# An antibody interface with a Natrinema DUF2249 protein

We start with an antibody Fv placed against a DUF2249 domain-containing protein from Natrinema. Every structure here is a model, and every verdict on binding is computed rather than measured.

The starting design: VH: QVQLVQSGAEVKKPGASVKVSCKAFGYTFTEYAIHWVRQAPGQGLEWVGWILPSLGITNYAQKFQGRVTMTRDTSISTAYMELSRLRSDDTAVYYCARLNGDTSAFDIWGQGTMVTVSS VL: DIQMTQSPSSVSASVGDRVTIACRASESIGKYLNWYQQRPGKAPQLLIYAASSLHSGVPSRFSGSGSGTDFTLTINSLQPEDFATYYCQQFYSDNTTFGGGTKLEIK

The target: MQSPASIVDRTDAPDDRQTETIDVRSAGPPEPLQRTLETLVDLPDETVLVQRNDRVPQFLFPKLDDRGYSYETVERDDDVVTVIWRV

Predicted complex (target, then binder):
């Protein structure tokens, strides 16, 4: 299984920080949104969050913008990964 | 005991507003989304929207956008749904329901609040 | 919005019968489908989640199957308490939607 850190290298996210991963596949709305935003509240600013989903989390992006996060989504064969960080 | 208890029936005139409450018992209110679903007499279930009590974030069905406001008061574990500019086809039973995060299904429903809109 | 079509809209059956209710989604929803039972004058109750998983306390005569766009609810050996209206619900999209319901009546 590929490391979540290797996915970070495919984005503009800092590649020298610790990563934390959440898997929200099989969860129905708004559970993925809730888990992602609540995880970010307690996350150290230097930690990159990797969200693994089964679809593009369209509703999440405005919430991240409002909270000052940078993010990038990578679509893969089996999932959709959104990498979230602070500059 | 886990339950959702709603406010009592309401009779309103067209053009008025109604605010229905939904009080949670027996669980941590902020851990679960609250959805609102209505049912006109003799009709099926119609989703109105949801609120995340921890964050206050909402999402409304397109049909209700601009007329519905969902709020909550976490200090008393209560969710609210307010529907404005009422018309006769808003006559329905309004349910609140808890979304269970493990099943992604509505596992607890309130008893329903009948809202009658008549001229 | 994802449209959910239930069929039939009503069915008459006898105690002991096997009944199958269909639900079709307008686009693929994977297994993100729930079934609810609503008895007259009562709030809906969860029967099945994730297309085929029985909710706690639901009798084993209820079963669900399907994925993608076509789903079924089956009731084996119908009991008097099963006469109710049944709704499917997709929870794939942010705007969850219900089927129109299937009313199961005593023959």
């Amino acid at each position: 299984m590929q490391s979540p850190a290797s996915i970070v290298d495919r984005t503009d996210a800092p590649d020298d920080r610790q990563t934390e991963t959440i898997d929200v596949r099989s969860a129905g709305p708004p559970e993925p949104l809730q888990r992602t935003l609540e995880t970010l509240v307690d996350l150290p600013d230097e930690t990159v969050l990797v969200q693994r989903n089964d679809r593009v989390p369209q509703f999440l992006f405005p919430k991240l913008d409002d909270r000052g996060y940078s993010y990038e989504t990578v679509e893969r064969d089996d999932d959709v990964v959104t990498v979230i960080w602070r500059v | 005991q886990v339950q959702l208890v709603q406010s009592g029936a309401e009779v309103k005139k067209p053009g008025a507003s109604v605010k229905v409450s939904c009080k949670a018992f027996g669980y941590t209110f902020t851990e679960y989304a609250i959805h609102w679903v209505r049912q006109a007499p003799g009709q099926g279930l119609e989703w109105v929207g949801w609120i995340l009590p921890s964050l206050g974030i909402t999402n409304y069905a397109q049909k209700f956008q601009g007329r519905v406001t969902m709020t909550r008061d976490t200090s008393i574990s209560t969710a609210y749904m307010e529907l404005s500019r009422l018309r006769s086809d808003d006559t329905a039973v309004y349910y609140c329901a808890r979304l269970n995060g493990d099943t992604s299904a509505f596992d607890i429903w309130g008893q329903g609040t009948m809202v009658t809109v008549s001229s | 919005d994802i449209q959910m079509t239930q069929s039939p809209s009503s069915v008459s059956a006898s105690v002991g019968d096997r009944v199958t209710i269909a639900c079709r989604a307008s686009e693929s929803i994977g297994k993100y489908l729930n079934w609810y039972q609503q008895r007259p004058g009562k709030a809906p109750q969860l029967l099945i989640y994730a297309a085929s998983s029985l909710h706690s306390g639901v009798p084993s005569r209820f079963s669900g199957s399907g994925s993608g766009t076509d789903f079924t609810l089956t009731i084996n050996s119908l009991q008097p308490e099963d006469f109710a209206t049944y709704y499917c619900q997709q929870f794939y999209s942010d705007n969850t939607t219900f089927g129109g319901g299937t009313k199961l009546e005593i023959k």

Antibody residues carry H: for the heavy chain or L: for the light, numbered sequentially along each chain. Residues without a prefix belong to the target.

The Fv sits over a target loop and the neighbouring helices. H:Ala33, H:Trp50 and H:Leu52 gather around Pro30, while L:Asp94 rests on Pro29. L:Phe91 lies against Gly28, whose backbone hydrogen-bonds to H:Ser104. Along one helix, H:Leu52 meets Gln34, H:Leu55 meets Leu37, and H:Ser54 hydrogen-bonds to Glu38. Along another, H:Trp50 and H:Asn59 touch Phe59, and H:Ile57 touches Lys63. Nearby, L:Tyr32 engages Ser26 and Asp54, and L:Tyr92 engages Arg55.

Each variant makes its replacements in the best design so far, the incumbent, and is judged against it.

## The light-chain loops and the interface margins

We begin with H:p.Ile57Asn/L:p.Tyr92Trp, which is predicted to destabilize the complex severely. In the incumbent, H:Ile57 leans on Lys63, and L:Tyr92 lies against Arg55 while hydrogen-bonding to it through its own backbone. Asparagine gives up nonpolar surface and tryptophan needs more room, so either could be responsible, but the variant cannot be placed reliably on the target. We keep the starting design.

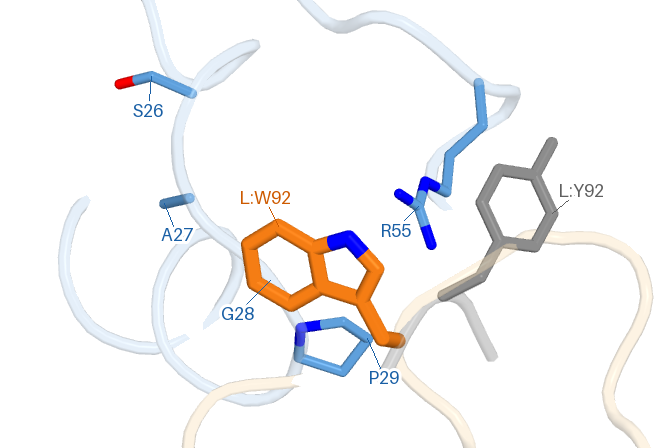
L:p.Tyr92Trp is shown with the old side chain in gray, the new one in orange, and target residues Ser26 to Pro29 and Arg55 in blue. These views use one predicted model apiece and draw its polar contacts as dashes; a bond that most other predictions lack is treated as absent in the text.

Next comes L:p.Tyr32Arg/L:p.Asp94Glu, and it is expected to enhance affinity. The tyrosine hydrogen-bonds to Asp54 and the Ser26 backbone. Arginine instead forms a salt bridge with Asp54 and bonds to the backbone of Arg25 and Ala27, although its positive charge sits near that of Arg55. L:Glu94, a methylene longer than aspartate, keeps Pro29 and also reaches Phe59. Either replacement could supply the gain, and both enter the incumbent.

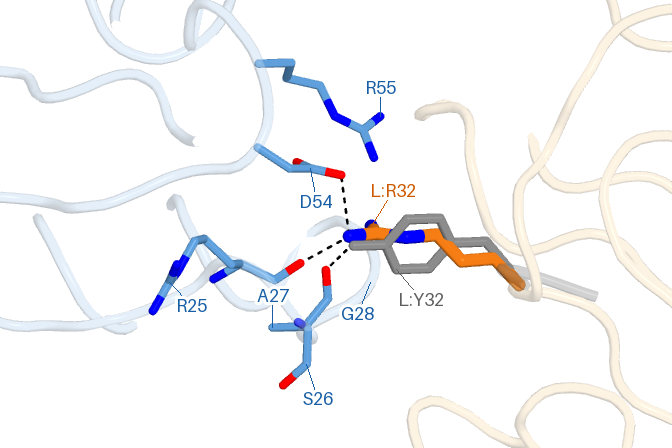
L:p.Tyr32Arg appears beside target residues Arg25 to Gly28, Asp54 and Arg55.

With H:p.Phe106Leu, predicted affinity stays about level. Neither the aromatic ring nor the smaller leucine makes lasting contact with the target from this CDR-H3 position, which probably explains the indifference. The phenylalanine stays.

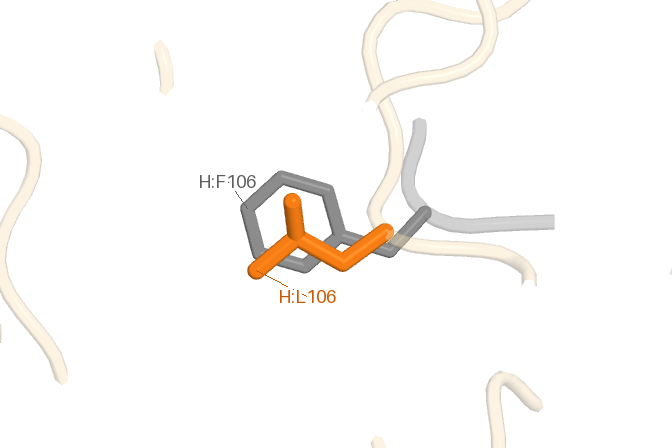
H:p.Phe106Leu is shown with no target residue near enough to draw.

The pair H:p.Thr30Ser/L:p.Ser93Arg is predicted to leave stability much as it is. The backbone of H:Thr30 hydrogen-bonds to Gln34, whereas serine only grazes Gln34 and Glu38. L:Ser93 merely brushes Pro29 and Arg55, as does arginine. Both positions look peripheral here, and neither replacement is kept.

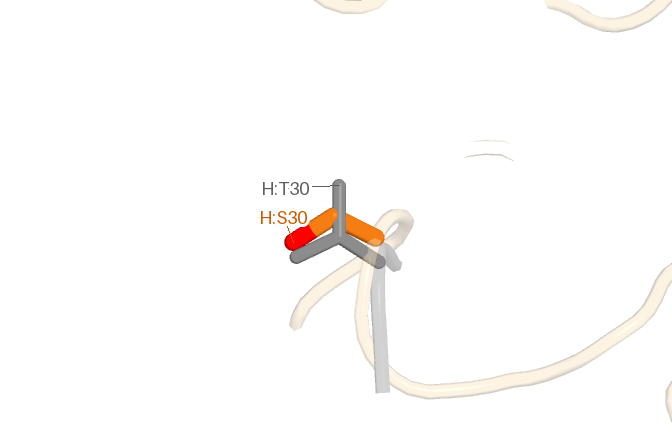
H:p.Thr30Ser appears without any target residue in drawing range.

## Around the target's proline loop and Gln34

Now consider H:p.Trp50Gln/L:p.Ser93Met, which is expected to reduce affinity sharply. H:Trp50 covers Pro30, and aromatic faces generally pair well with proline rings, while L:Ser93 has only glancing contacts. Losing the tryptophan is therefore a plausible cause. However, the variant yields no trustworthy bound structure, and we cannot clear the methionine. Both are discarded.

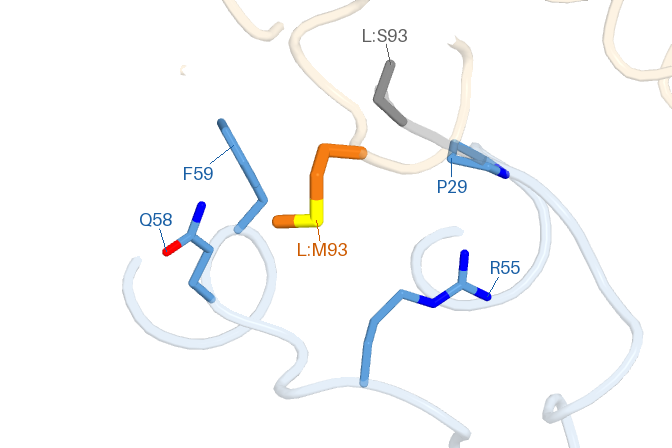
L:p.Ser93Met is drawn with target residues Pro29, Arg55, Gln58 and Phe59.

The variant H:p.Leu52Phe/H:p.Ser104Tyr is predicted to destabilize the complex. H:Phe52 keeps leucine's contact with Gln34 but loses Pro30. H:Tyr104 trades serine's bond to the Gly28 backbone for packing against Gly28 and Glu31 and a hydrogen bond to Glu31.

The whole Fv also shifts. H:Trp50 gains Leu33, H:Leu55 moves from Leu37 to Glu38 and Val41, H:Ile57 leaves Lys63, and H:Thr30 loses its bond to Gln34. One or both rings may be too bulky for the original fit, and the incumbent stands.

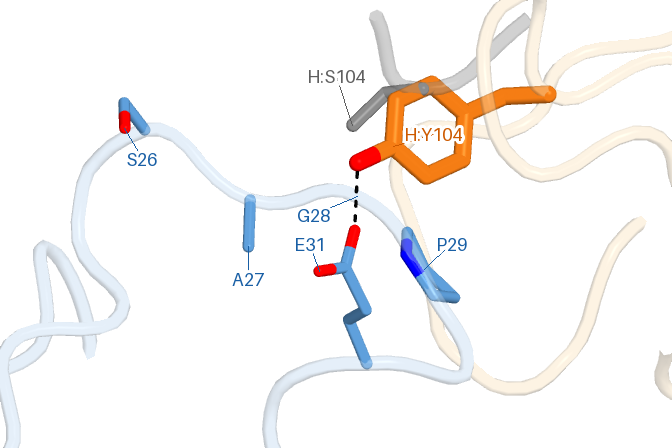
H:p.Ser104Tyr is shown alongside target residues Ser26 to Pro29 and Glu31.

What about L:p.Arg32Tyr alone? It is expected to leave affinity essentially unchanged. The restored tyrosine gives up the salt bridge and the Ala27 bond, but hydrogen-bonds to Asp54, Arg55 and the Arg25 backbone without bringing like charges together. Because this variant differs from the start only by L:Glu94, it suggests that the glutamate supplies much of the earlier gain. The incumbent retains L:Arg32.

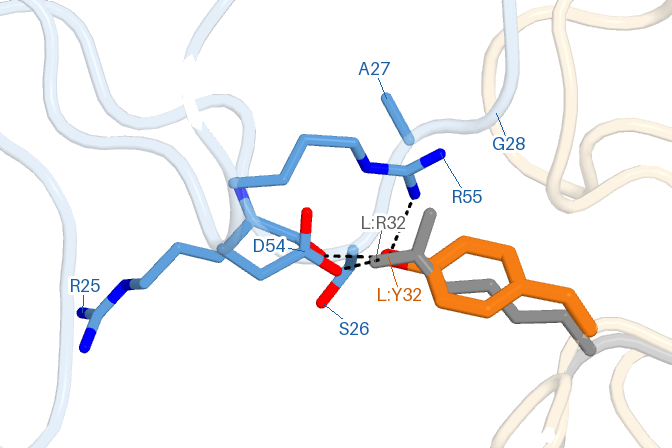
L:p.Arg32Tyr sits among target residues Arg25 to Gly28, Asp54 and Arg55.

For H:p.Glu31Gln, the complex is predicted to be about as stable as before. The glutamate's backbone hydrogen-bonds to Gln34, while glutamine only skims that residue. Neither this bond nor the negative charge appears decisive, and we leave the replacement behind.

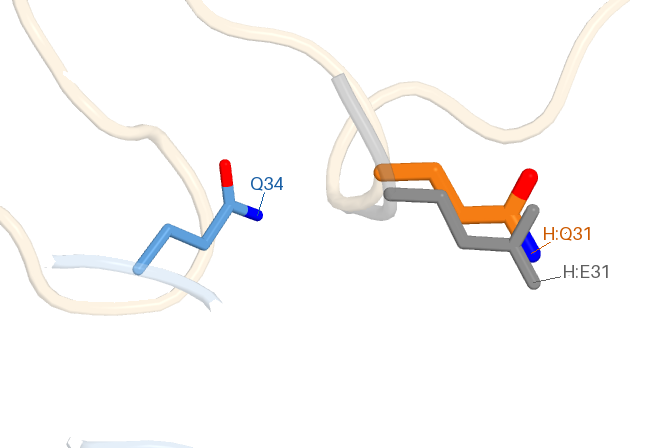
H:p.Glu31Gln is pictured with target residue Gln34.

We turn to H:p.Ser104Met/L:p.Ser93Leu, which is predicted to destabilize the complex greatly. Methionine lacks the hydroxyl that H:Ser104 offers the Gly28 backbone, and leucine adds a greasy side chain where serine hardly meets Pro29 and Arg55. No dependable arrangement emerges, so contacts cannot settle the cause. Notice that a hydrophobic replacement of L:Ser93 again accompanies a large loss, though again with a partner. Neither is adopted.

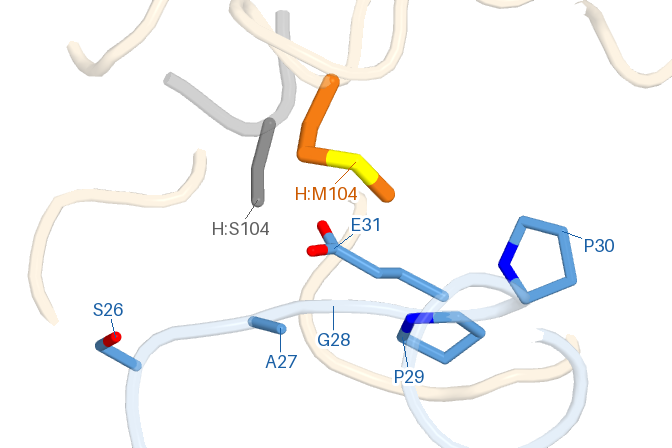
H:p.Ser104Met appears next to the target stretch from Ser26 to Glu31.

Together, H:p.Tyr32Ile/L:p.Tyr92His make little difference to expected affinity. H:Ile32 is as marginal to Gln34 as the tyrosine it replaces. L:His92 preserves both the backbone hydrogen bond and the packing with Arg55, so a smaller ring seems sufficient. We continue with both tyrosines.

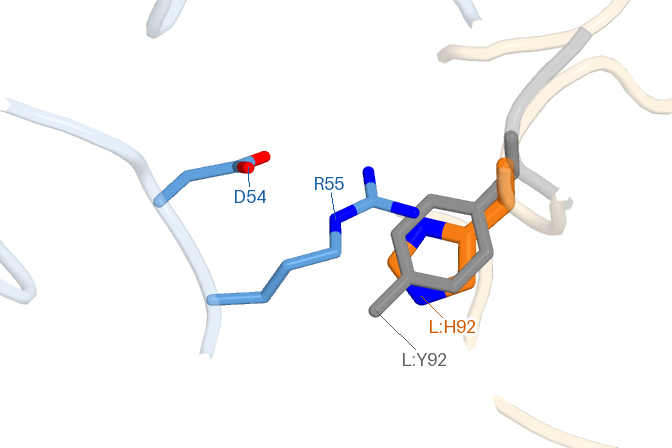
L:p.Tyr92His is drawn beside target residues Asp54 and Arg55.

## CDR-H2 and the light-chain contacts

The single replacement H:p.Leu52Ile is predicted to stabilize the complex. Isoleucine holds on to Pro30 and Gln34 and adds Leu33. It is the same size as leucine but branches closer to the backbone, so the gain probably comes from a closer match to this nonpolar patch. H:Ile52 joins the incumbent.

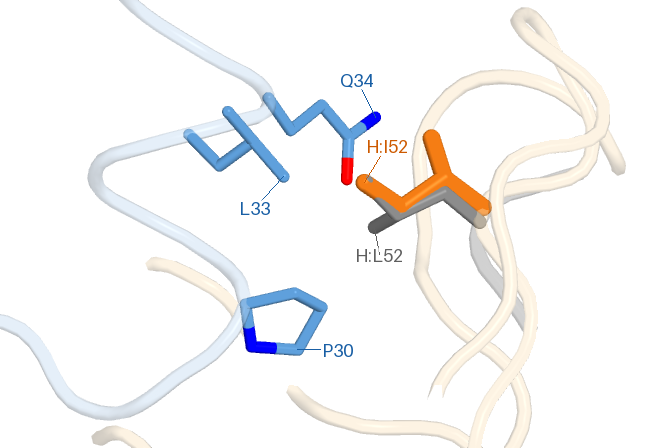
H:p.Leu52Ile is shown with target residues Pro30, Leu33 and Gln34.

With L:p.Arg32Lys/L:p.Phe91Pro, predicted stability hardly moves. Lysine keeps the Asp54 salt bridge and remains near Arg55, but loses the Arg25 backbone bond and Ser26 packing that arginine has in this incumbent. Proline only brushes Gly28 and Pro29, where phenylalanine lies against Gly28. The contacts do not explain why these losses cost so little. The incumbent is unchanged.

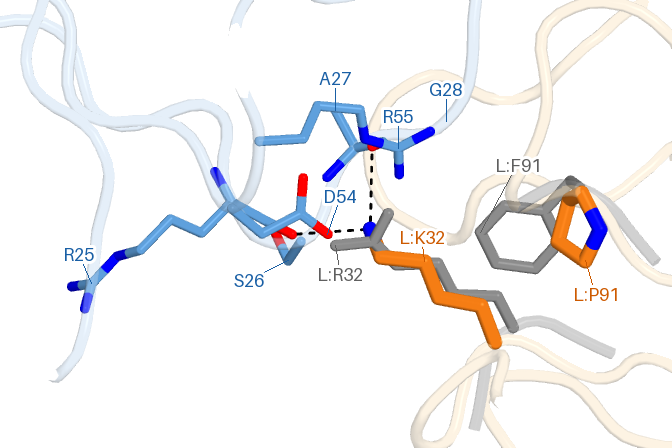
L:p.Arg32Lys/L:p.Phe91Pro appears with target residues Arg25 to Gly28, Asp54 and Arg55.

The combination L:p.Arg32Tyr/L:p.Glu94Leu is expected to reduce affinity. Tyrosine still rests on Ser26, exchanging the salt bridge and Arg25 bond for hydrogen bonds to Asp54, Arg55 and the Ser26 backbone. Leucine touches Pro29 and Phe59 just as glutamate does. Since the tyrosine alone is neutral in an earlier incumbent, suspicion falls on leucine. Glutamate's charge or polarity may matter, although the contacts do not show how. We keep L:Arg32 and L:Glu94.

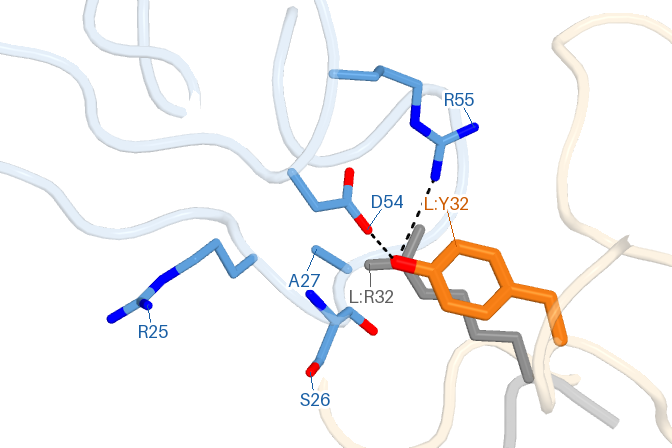
L:p.Arg32Tyr is pictured near target residues Arg25 to Ala27, Asp54 and Arg55.

## CDR-H3 and its neighbours

Take H:p.Tyr32His/H:p.Ser104Asn, for which expected affinity is about the same. Asparagine keeps serine's bond to the Gly28 backbone, adds another to the Ser26 backbone, and rests on Ala27. Meanwhile, histidine loses tyrosine's faint touch on Gln34, and the backbone bond from H:Glu31 to Gln34 disappears. These changes may cancel or may each matter little. Neither replacement goes forward.

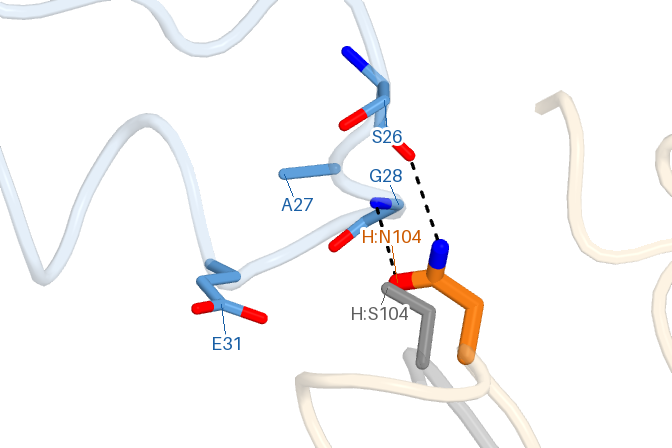
H:p.Ser104Asn is drawn with target residues Ser26, Ala27, Gly28 and Glu31.

The variant H:p.Ser104His/L:p.Tyr92Leu is predicted neither to stabilize nor to destabilize the complex appreciably. Histidine gives up the Gly28 bond, lies against Ser26, Ala27 and Glu31, and hydrogen-bonds to Glu31, which H:Leu99 now contacts too. L:Leu92 retains the backbone bond to Arg55 but loses the packing. This looks like an even exchange, and the incumbent remains.

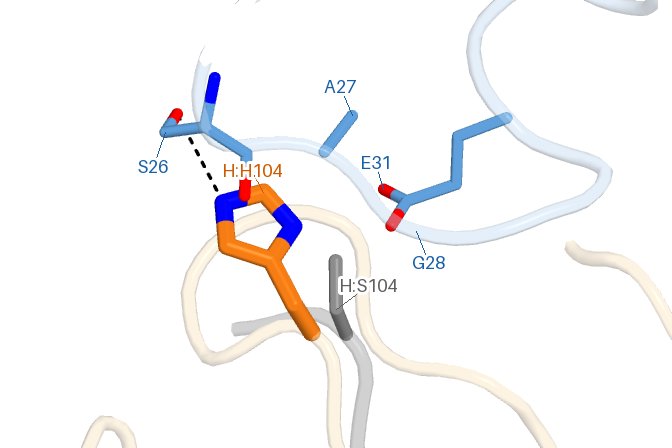
H:p.Ser104His appears beside target residues Ser26, Ala27, Gly28 and Glu31.

Now we come to H:p.Ala33Ile/H:p.Leu99Gln, which is expected to enhance affinity. Alanine reaches only Pro30, while isoleucine extends to Glu31 and Gln34 as well. H:Leu99 skims Gly28 through Pro30, whereas glutamine hydrogen-bonds to the backbone of Gly28 and Pro29, and both bonds to and lies against Glu31. H:Ser104 also gains a hydrogen bond to Glu31. Fuller packing and better-satisfied polar groups may both contribute, but we cannot apportion the credit. Both replacements are kept.

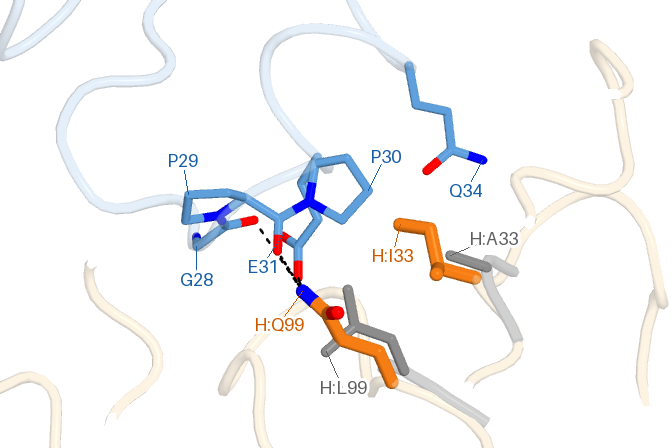
H:p.Ala33Ile/H:p.Leu99Gln is shown with target residues Gly28 to Glu31 and Gln34.

## The interface as a whole

That variant is the best overall, carrying H:p.Ala33Ile/H:p.Leu52Ile/H:p.Leu99Gln/L:p.Tyr32Arg/L:p.Asp94Glu. Its interface is modelled with confidence, and its predicted affinity is far above that of the start.

The final design: VH: QVQLVQSGAEVKKPGASVKVSCKAFGYTFTEYIIHWVRQAPGQGLEWVGWIIPSLGITNYAQKFQGRVTMTRDTSISTAYMELSRLRSDDTAVYYCARQNGDTSAFDIWGQGTMVTVSS VL: DIQMTQSPSSVSASVGDRVTIACRASESIGKRLNWYQQRPGKAPQLLIYAASSLHSGVPSRFSGSGSGTDFTLTINSLQPEDFATYYCQQFYSENTTFGGGTKLEIK

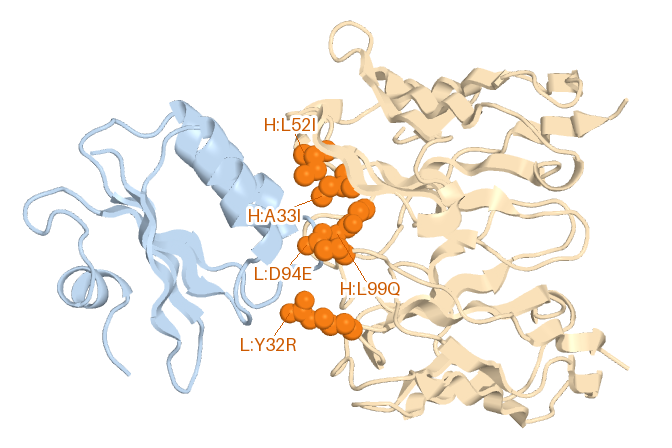
The whole final complex has the target in pale blue and the binder in pale orange, with orange spheres marking side chains that differ from the start.

So what does this target want? The predictions favor a shaped nonpolar surface around Pro30 and the adjoining helix: aromatic H:Trp50, branched H:Ile33 and H:Ile52, and H:Leu55 and H:Ile57 reaching Leu37, Leu33 and Lys63. Beside it they favor neutral hydrogen-bonding side chains, with H:Gln99 and H:Ser104 serving the loop backbone and Glu31. H:Ser54, never varied, bonds to Glu38.

On the light chain, they favor L:Glu94 against Pro29 and Phe59, apparently over aspartate or leucine. The position of L:Arg32 suits a partner for Asp54, with lysine or tyrosine also serving. L:Tyr92 bonds to Arg55 through its backbone and tolerates histidine or leucine.

The cautions all come from paired replacements, so individual blame is uncertain. The predictions disfavor polar substitutes for H:Trp50 or H:Ile57, tryptophan in place of L:Tyr92, and hydrophobic substitutes for L:Ser93. They also disfavor variants with phenylalanine in place of H:Ile52, or with tyrosine or methionine in place of H:Ser104, where compact polar residues are accepted. Above all, they favor close packing around Pro30 with hydrogen-bond partners for the loop beside it.